Q: What chemical problem does this site pose?

A: The target, a tubby C-terminal domain-like protein from Bacillaceae, presents strands and loops where acidic and basic side chains lie among aromatic and aliphatic ones. A binder has to cover the greasy patches while giving the charges suitable partners. All structures and binding effects here are computed and may be mistaken.

Q: The target sequence is: MEDFDYYYEMLVNVNSKTEQVVFNDRLEKMYTLKRFNDNIIDKILAYREPKSCVNILLRDEVGNSQVTVTESWSFKRKFKIKSQAAAKPISAKANPQRFEVRLGRETYSIVKSDDSIRIVYKDNQKVLESRIKRKGLSLNHYIKIYNQEIDTKLAIACLHTFIIAY

The starting binder, a nanobody numbered sequentially along its chain, is: QVQLQESGGGLVQAGGSLRLSCAASGTIFDFILMGWYRQAPGKERELVAGIRSSGSPVYADSVKGRFTISRDNAKNTVYLQMNSLKPEDTAVYYCAVVVRSGGQSNPPPAYWGQGTQVTVSS

Computed backbone of the complex, before any changes:
Amino acid sequence: MEDFDYYYEMLVNVNSKTEQVVFNDRLEKMYTLKRFNDNIIDKILAYREPKSCVNILLRDEVGNSQVTVTESWSFKRKFKIKSQAAAKPISAKANPQRFEVRLGRETYSIVKSDDSIRIVYKDNQKVLESRIKRKGLSLNHYIKIYNQEIDTKLAIACLHTFIIAY
Amino acid sequence: QVQLQESGGGLVQAGGSLRLSCAASGTIFDFILMGWYRQAPGKERELVAGIRSSGSPVYADSVKGRFTISRDNAKNTVYLQMNSLKPEDTAVYYCAVVVRSGGQSNPPPAYWGQGTQVTVSS
Repeated sequence: MEDFDYYYEMLVNVNSKTEQVVFNDRLEKMYTLKRFNDNIIDKILAYREPKSCVNILLRDEVGNSQVTVTESWSFKRKFKIKSQAAAKPISAKANPQRFEVRLGRETYSIVKSDDSIRIVYKDNQKVLESRIKRKGLSLNHYIKIYNQEIDTKLAIACLHTFIIAY
Repeated sequence: QVQLQESGGGLVQAGGSLRLSCAASGTIFDFILMGWYRQAPGKERELVAGIRSSGSPVYADSVKGRFTISRDNAKNTVYLQMNSLKPEDTAVYYCAVVVRSGGQSNPPPAYWGQGTQVTVSS
């Protein structure tokens, strides 16, 4: 049985453009997450390979864009992140085991522990744990925060991107 | 199929206490949160207190320190102890079990009781 500070459901179909609602521990709407295609080439590639060309938009409860993650065309998987909390774009890179984000002096590392568990580190300290449980065509995502000095919007957007990509 | 029956509501003076009970018939498993919502006339239904499937409680800010939620798993029953009641706590109180959707519901669906009136007089 899972404890959480945030909860949302996503479809097993990772190419879905359905908007997902992120709830807090009282089941109040906090954010929305949506996958989008940045251009027609990305749309075609994502249709053929649903885990490729991953672009994610996180909005707040009133619909204002807060974090945008776009995948760059590169030999290794790389992402550009625009955040309302940051003056400059943020870069990230990923492989099947890690999603790494550099934010000035800070680093976030999302480490896949197993198929259902990802751990977020801020400067090598555990700050968040993500757990996924499948129910039919839905993935139930439970997020527990261990350090309150986390950029929650950035962490959730990057977690969602990583889950879709891998 | 789950059916929920509330009891324990009534009329009480400000500063008083009430204890609500919610008995569930049927099997409850695979839930996100179970607990209590309330609805005052002309207002939207709001979460008052809930127990997550982990057993940890959650409270609305307006009731923290005054209300305590508990669960008796053996009896399939959830309790809400309401202390230091205020006139603004006057509402119909609904027991609810919020369940995981099958992948297409935003927000998650819930089973609801029929409600019990709580009236707090000054």

What happens with tyrosine in place of the binder's Ser101?

A: It comes out far behind the start in the prediction and is dropped. Ser101, in CDR3, hydrogen-bonds to the target's Glu9 through both backbone and side chain. The variant has no reliable placement, perhaps because the ring cannot fit where the small hydroxyl sits.

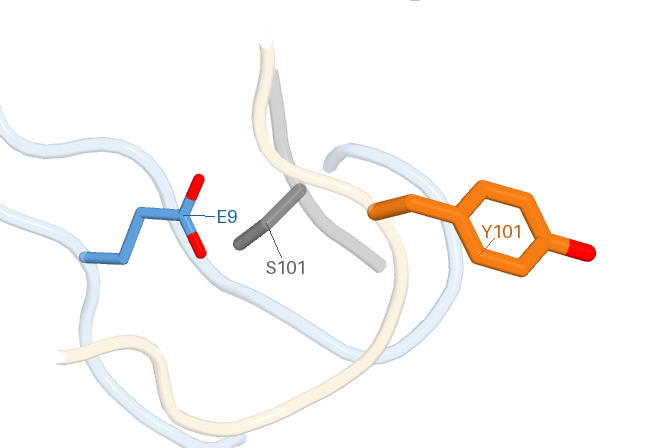
Tyrosine replacing Ser101 near the target's Glu9, with the old side chain gray, the new orange and target residues blue. In every panel, a dashed line is a polar contact in that particular model; the text counts only contacts that most of the models share.

Q: What about leucine in place of Ile32, proline in place of Arg100 and leucine in place of Pro107?

A: Together they are predicted to improve binding, and this becomes the best design so far. In CDR1, Leu32 keeps the target's Tyr7 and trades Phe4 and Leu27 for Tyr142. In CDR3, Pro100 still rests against the target's Lys135 but gives up arginine's hydrogen bonds, while Leu107 covers the target's Phe23, which proline only grazed. The binder's Gly102 also gains a backbone hydrogen bond to the target's Leu137. Better nonpolar contact may help, but no single replacement can be credited.

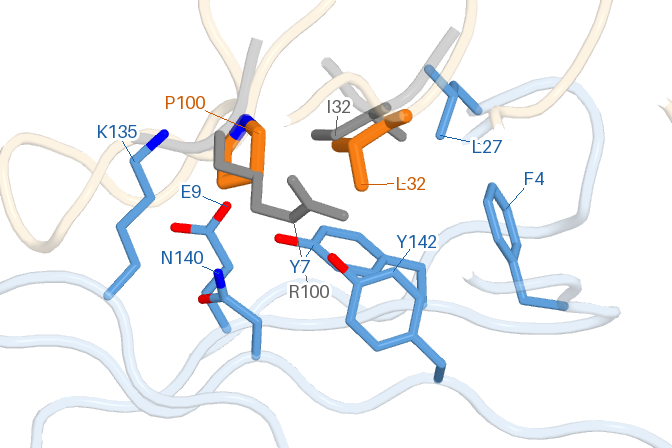
Proline replacing Arg100 and leucine replacing Ile32, with the target's Phe4, Tyr7, Glu9, Leu27, Lys135, Asn140 and Tyr142.

Q: Building on that, arginine in place of Ser105?

A: The prediction is essentially unchanged, so serine stays. Either side chain at this CDR3 position only brushes the target's Glu9, and the added charge forms no salt bridge.

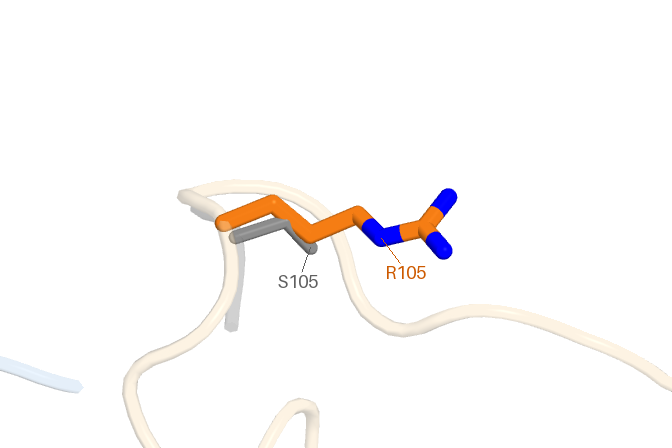
Arginine replacing Ser105, with no target residue near enough to draw.

Q: Leucine in place of Asn106, next along the loop?

A: The two are about level by the score, and asparagine stays. A hydrogen bond to the backbone of the target's Glu19 gives way to contact with its Thr18, while the binder's Pro100 leaves Lys135. Gains and losses may cancel.

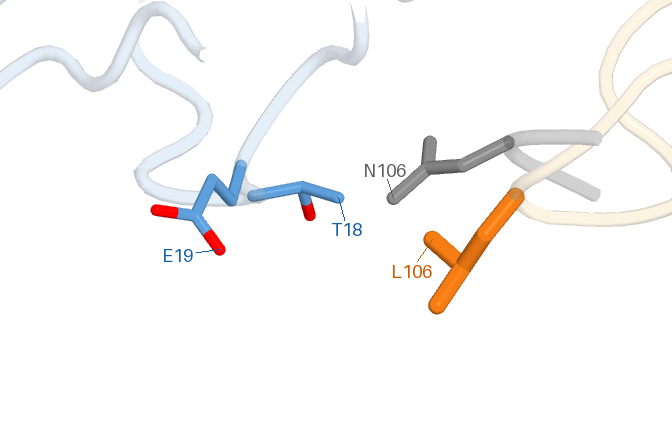
Leucine replacing Asn106, near the target's Thr18 and Glu19.

Q: Tryptophan in place of Tyr59, in CDR2?

A: The calculation has no real preference, so tyrosine remains. Its backbone hydrogen-bonds to the target's Arg26, which tryptophan hardly reaches, suggesting that this bond matters little.

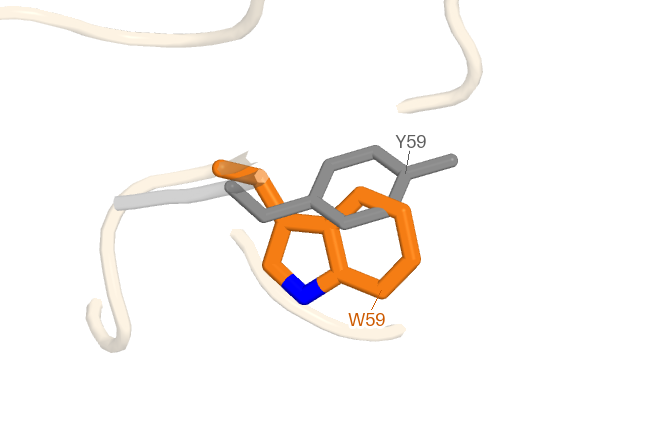
Tryptophan replacing Tyr59, with no target residue within drawing range.

Q: Glycine in place of Asp30, valine in place of Pro100 and threonine in place of Ser101?

A: This set is strongly disfavored by the calculation and discarded. Asp30 in CDR1 only skims the target's Lys135, Pro100 leans on it, and Ser101 holds the target's Glu9. The variant's position is uncertain. Threonine keeps a hydroxyl, but its methyl might crowd the site, and the other replacements could equally be responsible.

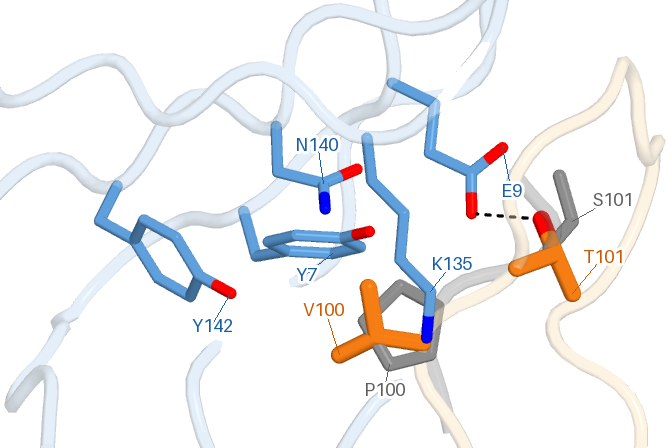
Valine replacing Pro100 and threonine replacing Ser101, with the target's Tyr7, Glu9, Lys135, Asn140 and Tyr142.

Q: Aspartate in place of Leu107?

A: Predicted binding holds about steady, and leucine is retained. Nonpolar contact with the target's Phe23 is exchanged for a salt bridge to its Lys29, with some rearrangement elsewhere. The position seems to accept either chemistry because a partner for each lies nearby.

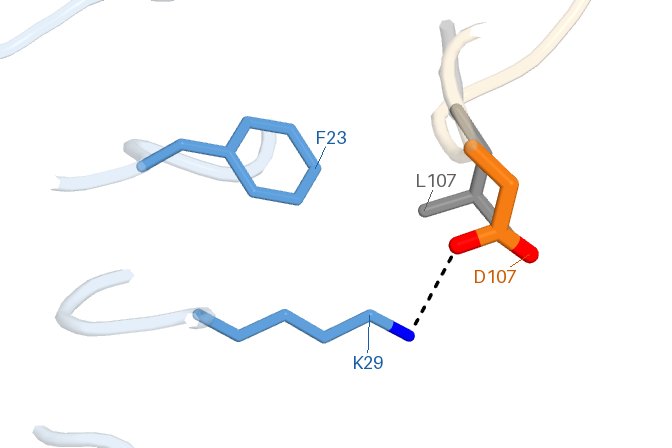
Aspartate replacing Leu107, with the target's Phe23 and Lys29.

Q: Tyrosine in place of Val98, tyrosine in place of Ser101 and tryptophan in place of Pro108?

A: The trio is predicted to destabilize the complex greatly and is set aside. Tyr98 keeps valine's contact with the target's Leu27, but Tyr101 loses the Glu9 hydrogen bonds, and Trp108 finds no lasting partner where proline met the target's Phe23. The binder's Gly102 loses its backbone bond too. Tyrosine at 101 fares badly alone, so it may explain much of this.

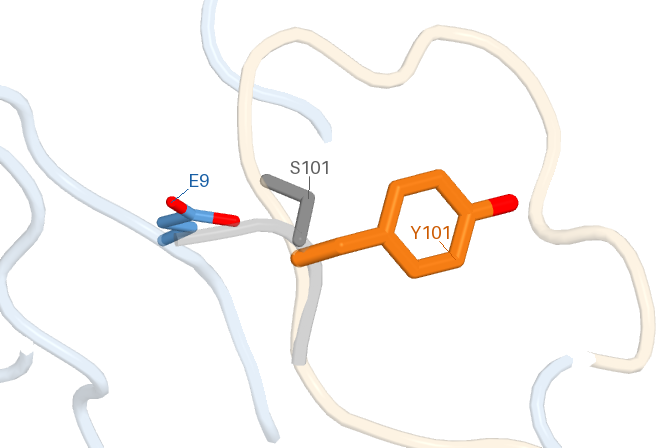
Tyrosine replacing Ser101, beside the target's Glu9.

Q: Isoleucine in place of Leu33, methionine in place of Arg52 and methionine in place of Ser53?

A: The variant is far inferior by the score and is not kept. Leu33 in CDR1 meets the target's Leu27. In CDR2, Arg52 forms salt bridges with the target's Asp3 and Asp25, and Ser53 hydrogen-bonds to its Glu2 backbone. No dependable arrangement emerges for the variant. Leaving two aspartates without their positive partner is a plausible cause, though not an isolated one.

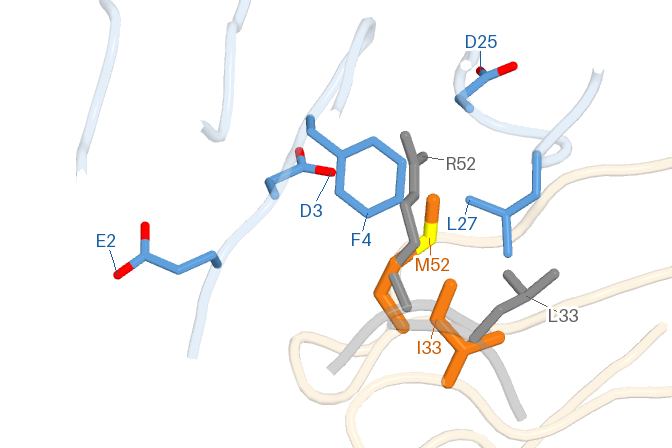
Methionine replacing Arg52 and isoleucine replacing Leu33, overlaid on the earlier pose with the target's Glu2, Asp3, Phe4, Asp25 and Leu27.

Q: Tyrosine in place of Ser53, on its own?

A: It is predicted to impair binding severely, so serine stays. Serine nestles against the target's Met1 while bonding to the Glu2 backbone. With tyrosine the binder cannot be placed with confidence, which suggests too little room for a ring.

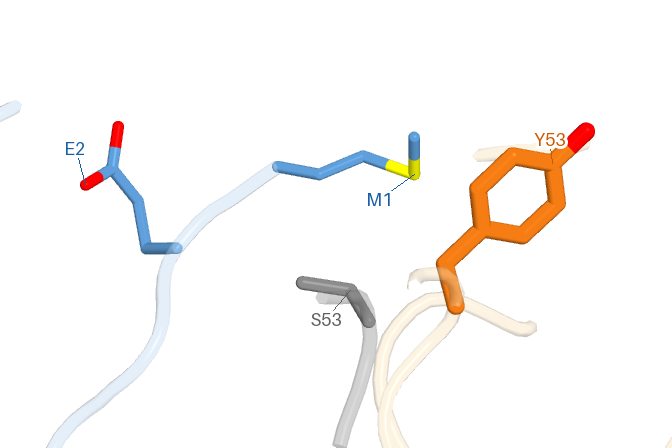
Tyrosine replacing Ser53, overlaid on the earlier pose with the target's Met1 and Glu2.

Q: Alanine in place of Asp30, phenylalanine in place of Leu33 and histidine in place of Asn106?

A: These come out far behind in the prediction and are dropped. The original residues lie by the target's Lys135, Leu27 and Glu19 respectively, and the new contacts are uncertain. Since position 106 tolerates leucine, the CDR1 replacements are likelier suspects, but that is inference.

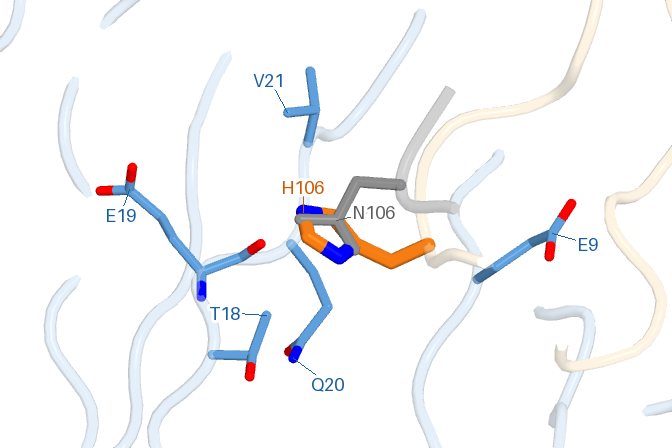
Histidine replacing Asn106, with the target's Glu9, Thr18, Glu19, Gln20 and Val21.

Q: Phenylalanine in place of Leu32?

A: The calculation strongly disfavors it, and leucine remains. Leucine fits against the target's Tyr7 and Tyr142, whereas phenylalanine yields no trustworthy complex. Aromatic neighbors might seem to invite a ring, but this one is probably too large or rigid.

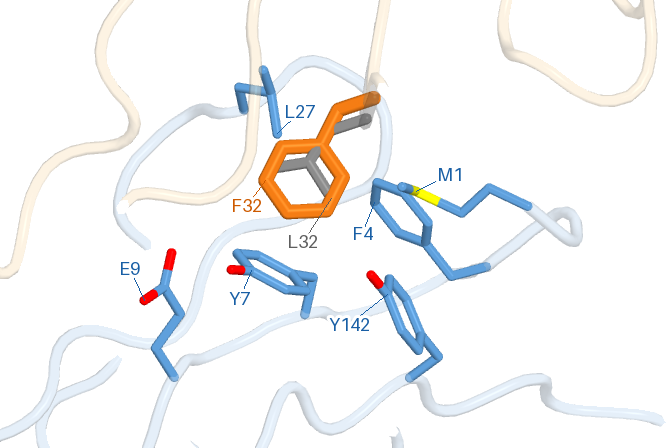
Phenylalanine replacing Leu32, with the target's Met1, Phe4, Tyr7, Glu9, Leu27 and Tyr142.

Q: Arginine in place of Asn106?

A: It ties, roughly, in the prediction and is not adopted. A salt bridge to the target's Glu19 takes over from the bond to that residue's backbone. With asparagine, leucine and arginine all comparable, this position appears permissive.

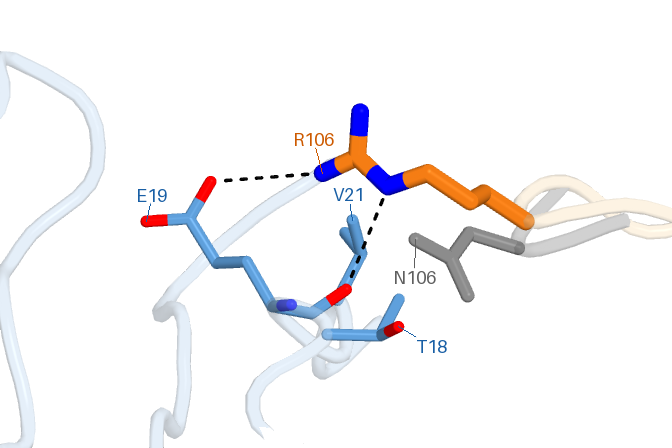
Arginine replacing Asn106, with the target's Thr18, Glu19 and Val21.

Q: Proline in place of Gly102?

A: Proline is inferior by the score, so glycine stays. The backbone hydrogen bond to the target's Leu137 disappears, leaving only a glancing contact with its Glu9. Proline lacks an amide hydrogen and restricts the backbone, and either could explain the loss.

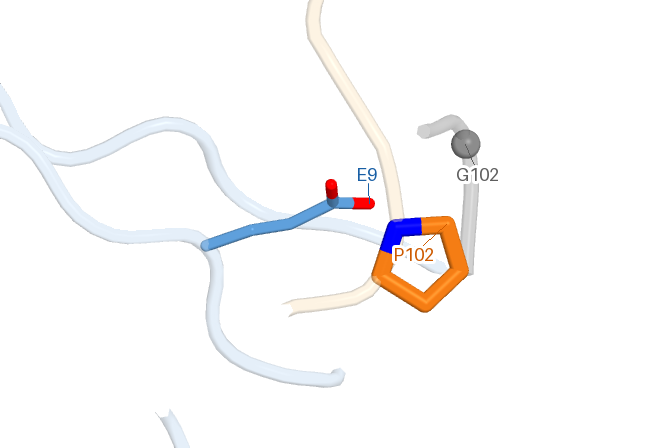
Proline replacing Gly102 near the target's Glu9, with the old binder laid onto the new pose.

Q: Lysine in place of Arg52?

A: Lysine is predicted to stabilize the complex greatly, giving a new best design so far. It keeps the salt bridges to the target's Asp3 and Asp25 and both the contact and backbone hydrogen bond with Phe4. It also sits more snugly against Asp25, and a close approach to the target's like-charged Lys144 disappears. The compact charge may fit better, though such modest differences hardly explain so large a gain.

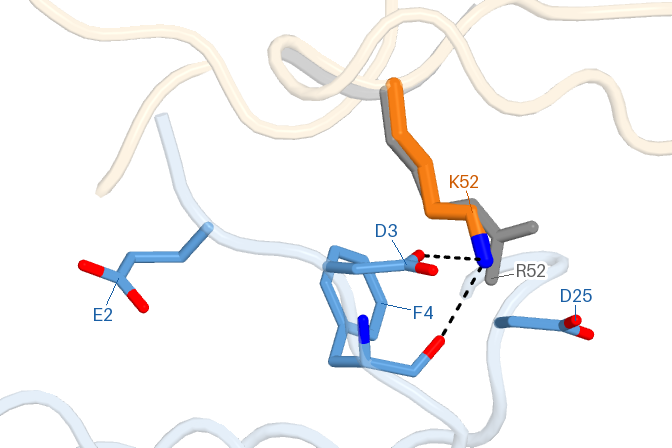
Lysine replacing Arg52, with the target's Glu2, Asp3, Phe4 and Asp25.

Q: From there, arginine in place of Lys52, threonine in place of Val98 and glycine in place of Leu107?

A: The combination falls far behind in the prediction and is discarded. Arginine keeps the salt bridges but loses the snug contact with the target's Asp25, Thr98 still meets its Leu27, and Gly107 abandons its Phe23. The previous step suggests that arginine accounts for at least part of the drop.

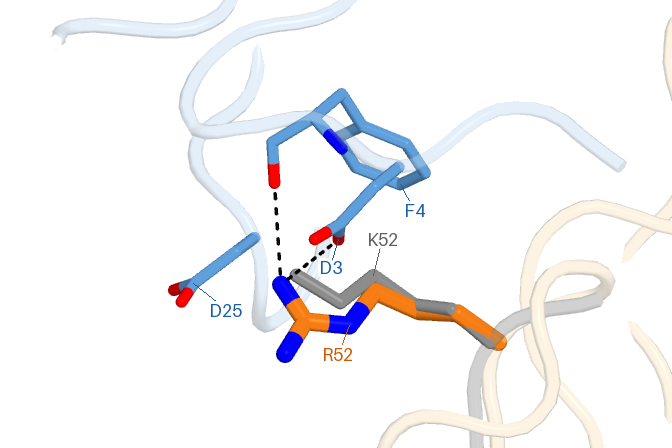
Arginine replacing Lys52, with the target's Asp3, Phe4 and Asp25.

Q: Histidine in place of Lys52?

A: Predicted binding is greatly impaired, so lysine stays. The binder has no convincing placement. Histidine is shorter and mostly uncharged at neutral pH, so it probably cannot bridge the target's two aspartates.

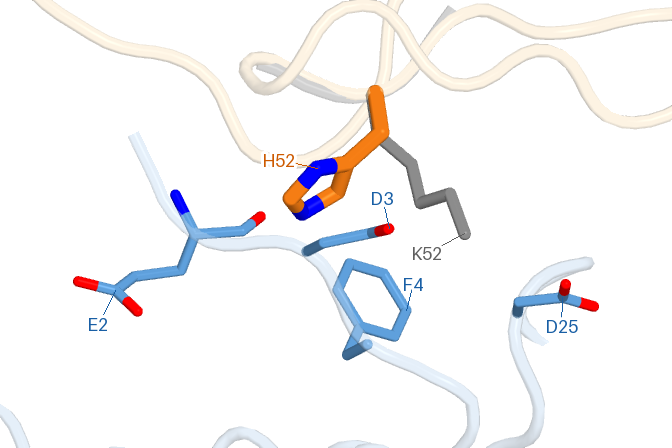
Histidine replacing Lys52, overlaid on the earlier pose with the target's Glu2, Asp3, Phe4 and Asp25.

Q: Which design is best overall?

A: The one carrying Leu32, Lys52, Pro100 and Leu107, which the calculation strongly favors over the start, with a confidently modelled interface.

Its sequence is: QVQLQESGGGLVQAGGSLRLSCAASGTIFDFLLMGWYRQAPGKERELVAGIKSSGSPVYADSVKGRFTISRDNAKNTVYLQMNSLKPEDTAVYYCAVVVPSGGQSNLPPAYWGQGTQVTVSS

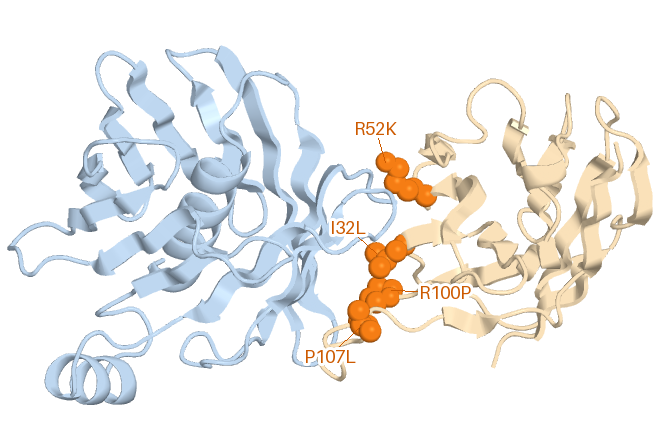
The final complex, with the target pale blue, the binder pale orange and side chains that differ from the start as orange spheres.

Q: What does this target want from a binder?

A: The predictions favor a positive charge at binder position 52 between the target's Asp3 and Asp25, with lysine well ahead of arginine. They favor serines at 53 and 101, bonding to the target's Glu2 backbone and Glu9, and glycine over proline at 102. Moderate nonpolar side chains carry much of the rest: Leu32 against the target's Tyr7 and Tyr142, Leu33 and Val98 against its Leu27, and Leu107 and Pro108 against its Phe23. Binder positions 59, 105, 106 and 107 tolerate the single replacements tried, without predicted gain. The calculation argues most clearly against aromatic rings at 32, 53 and 101, and against histidine at 52.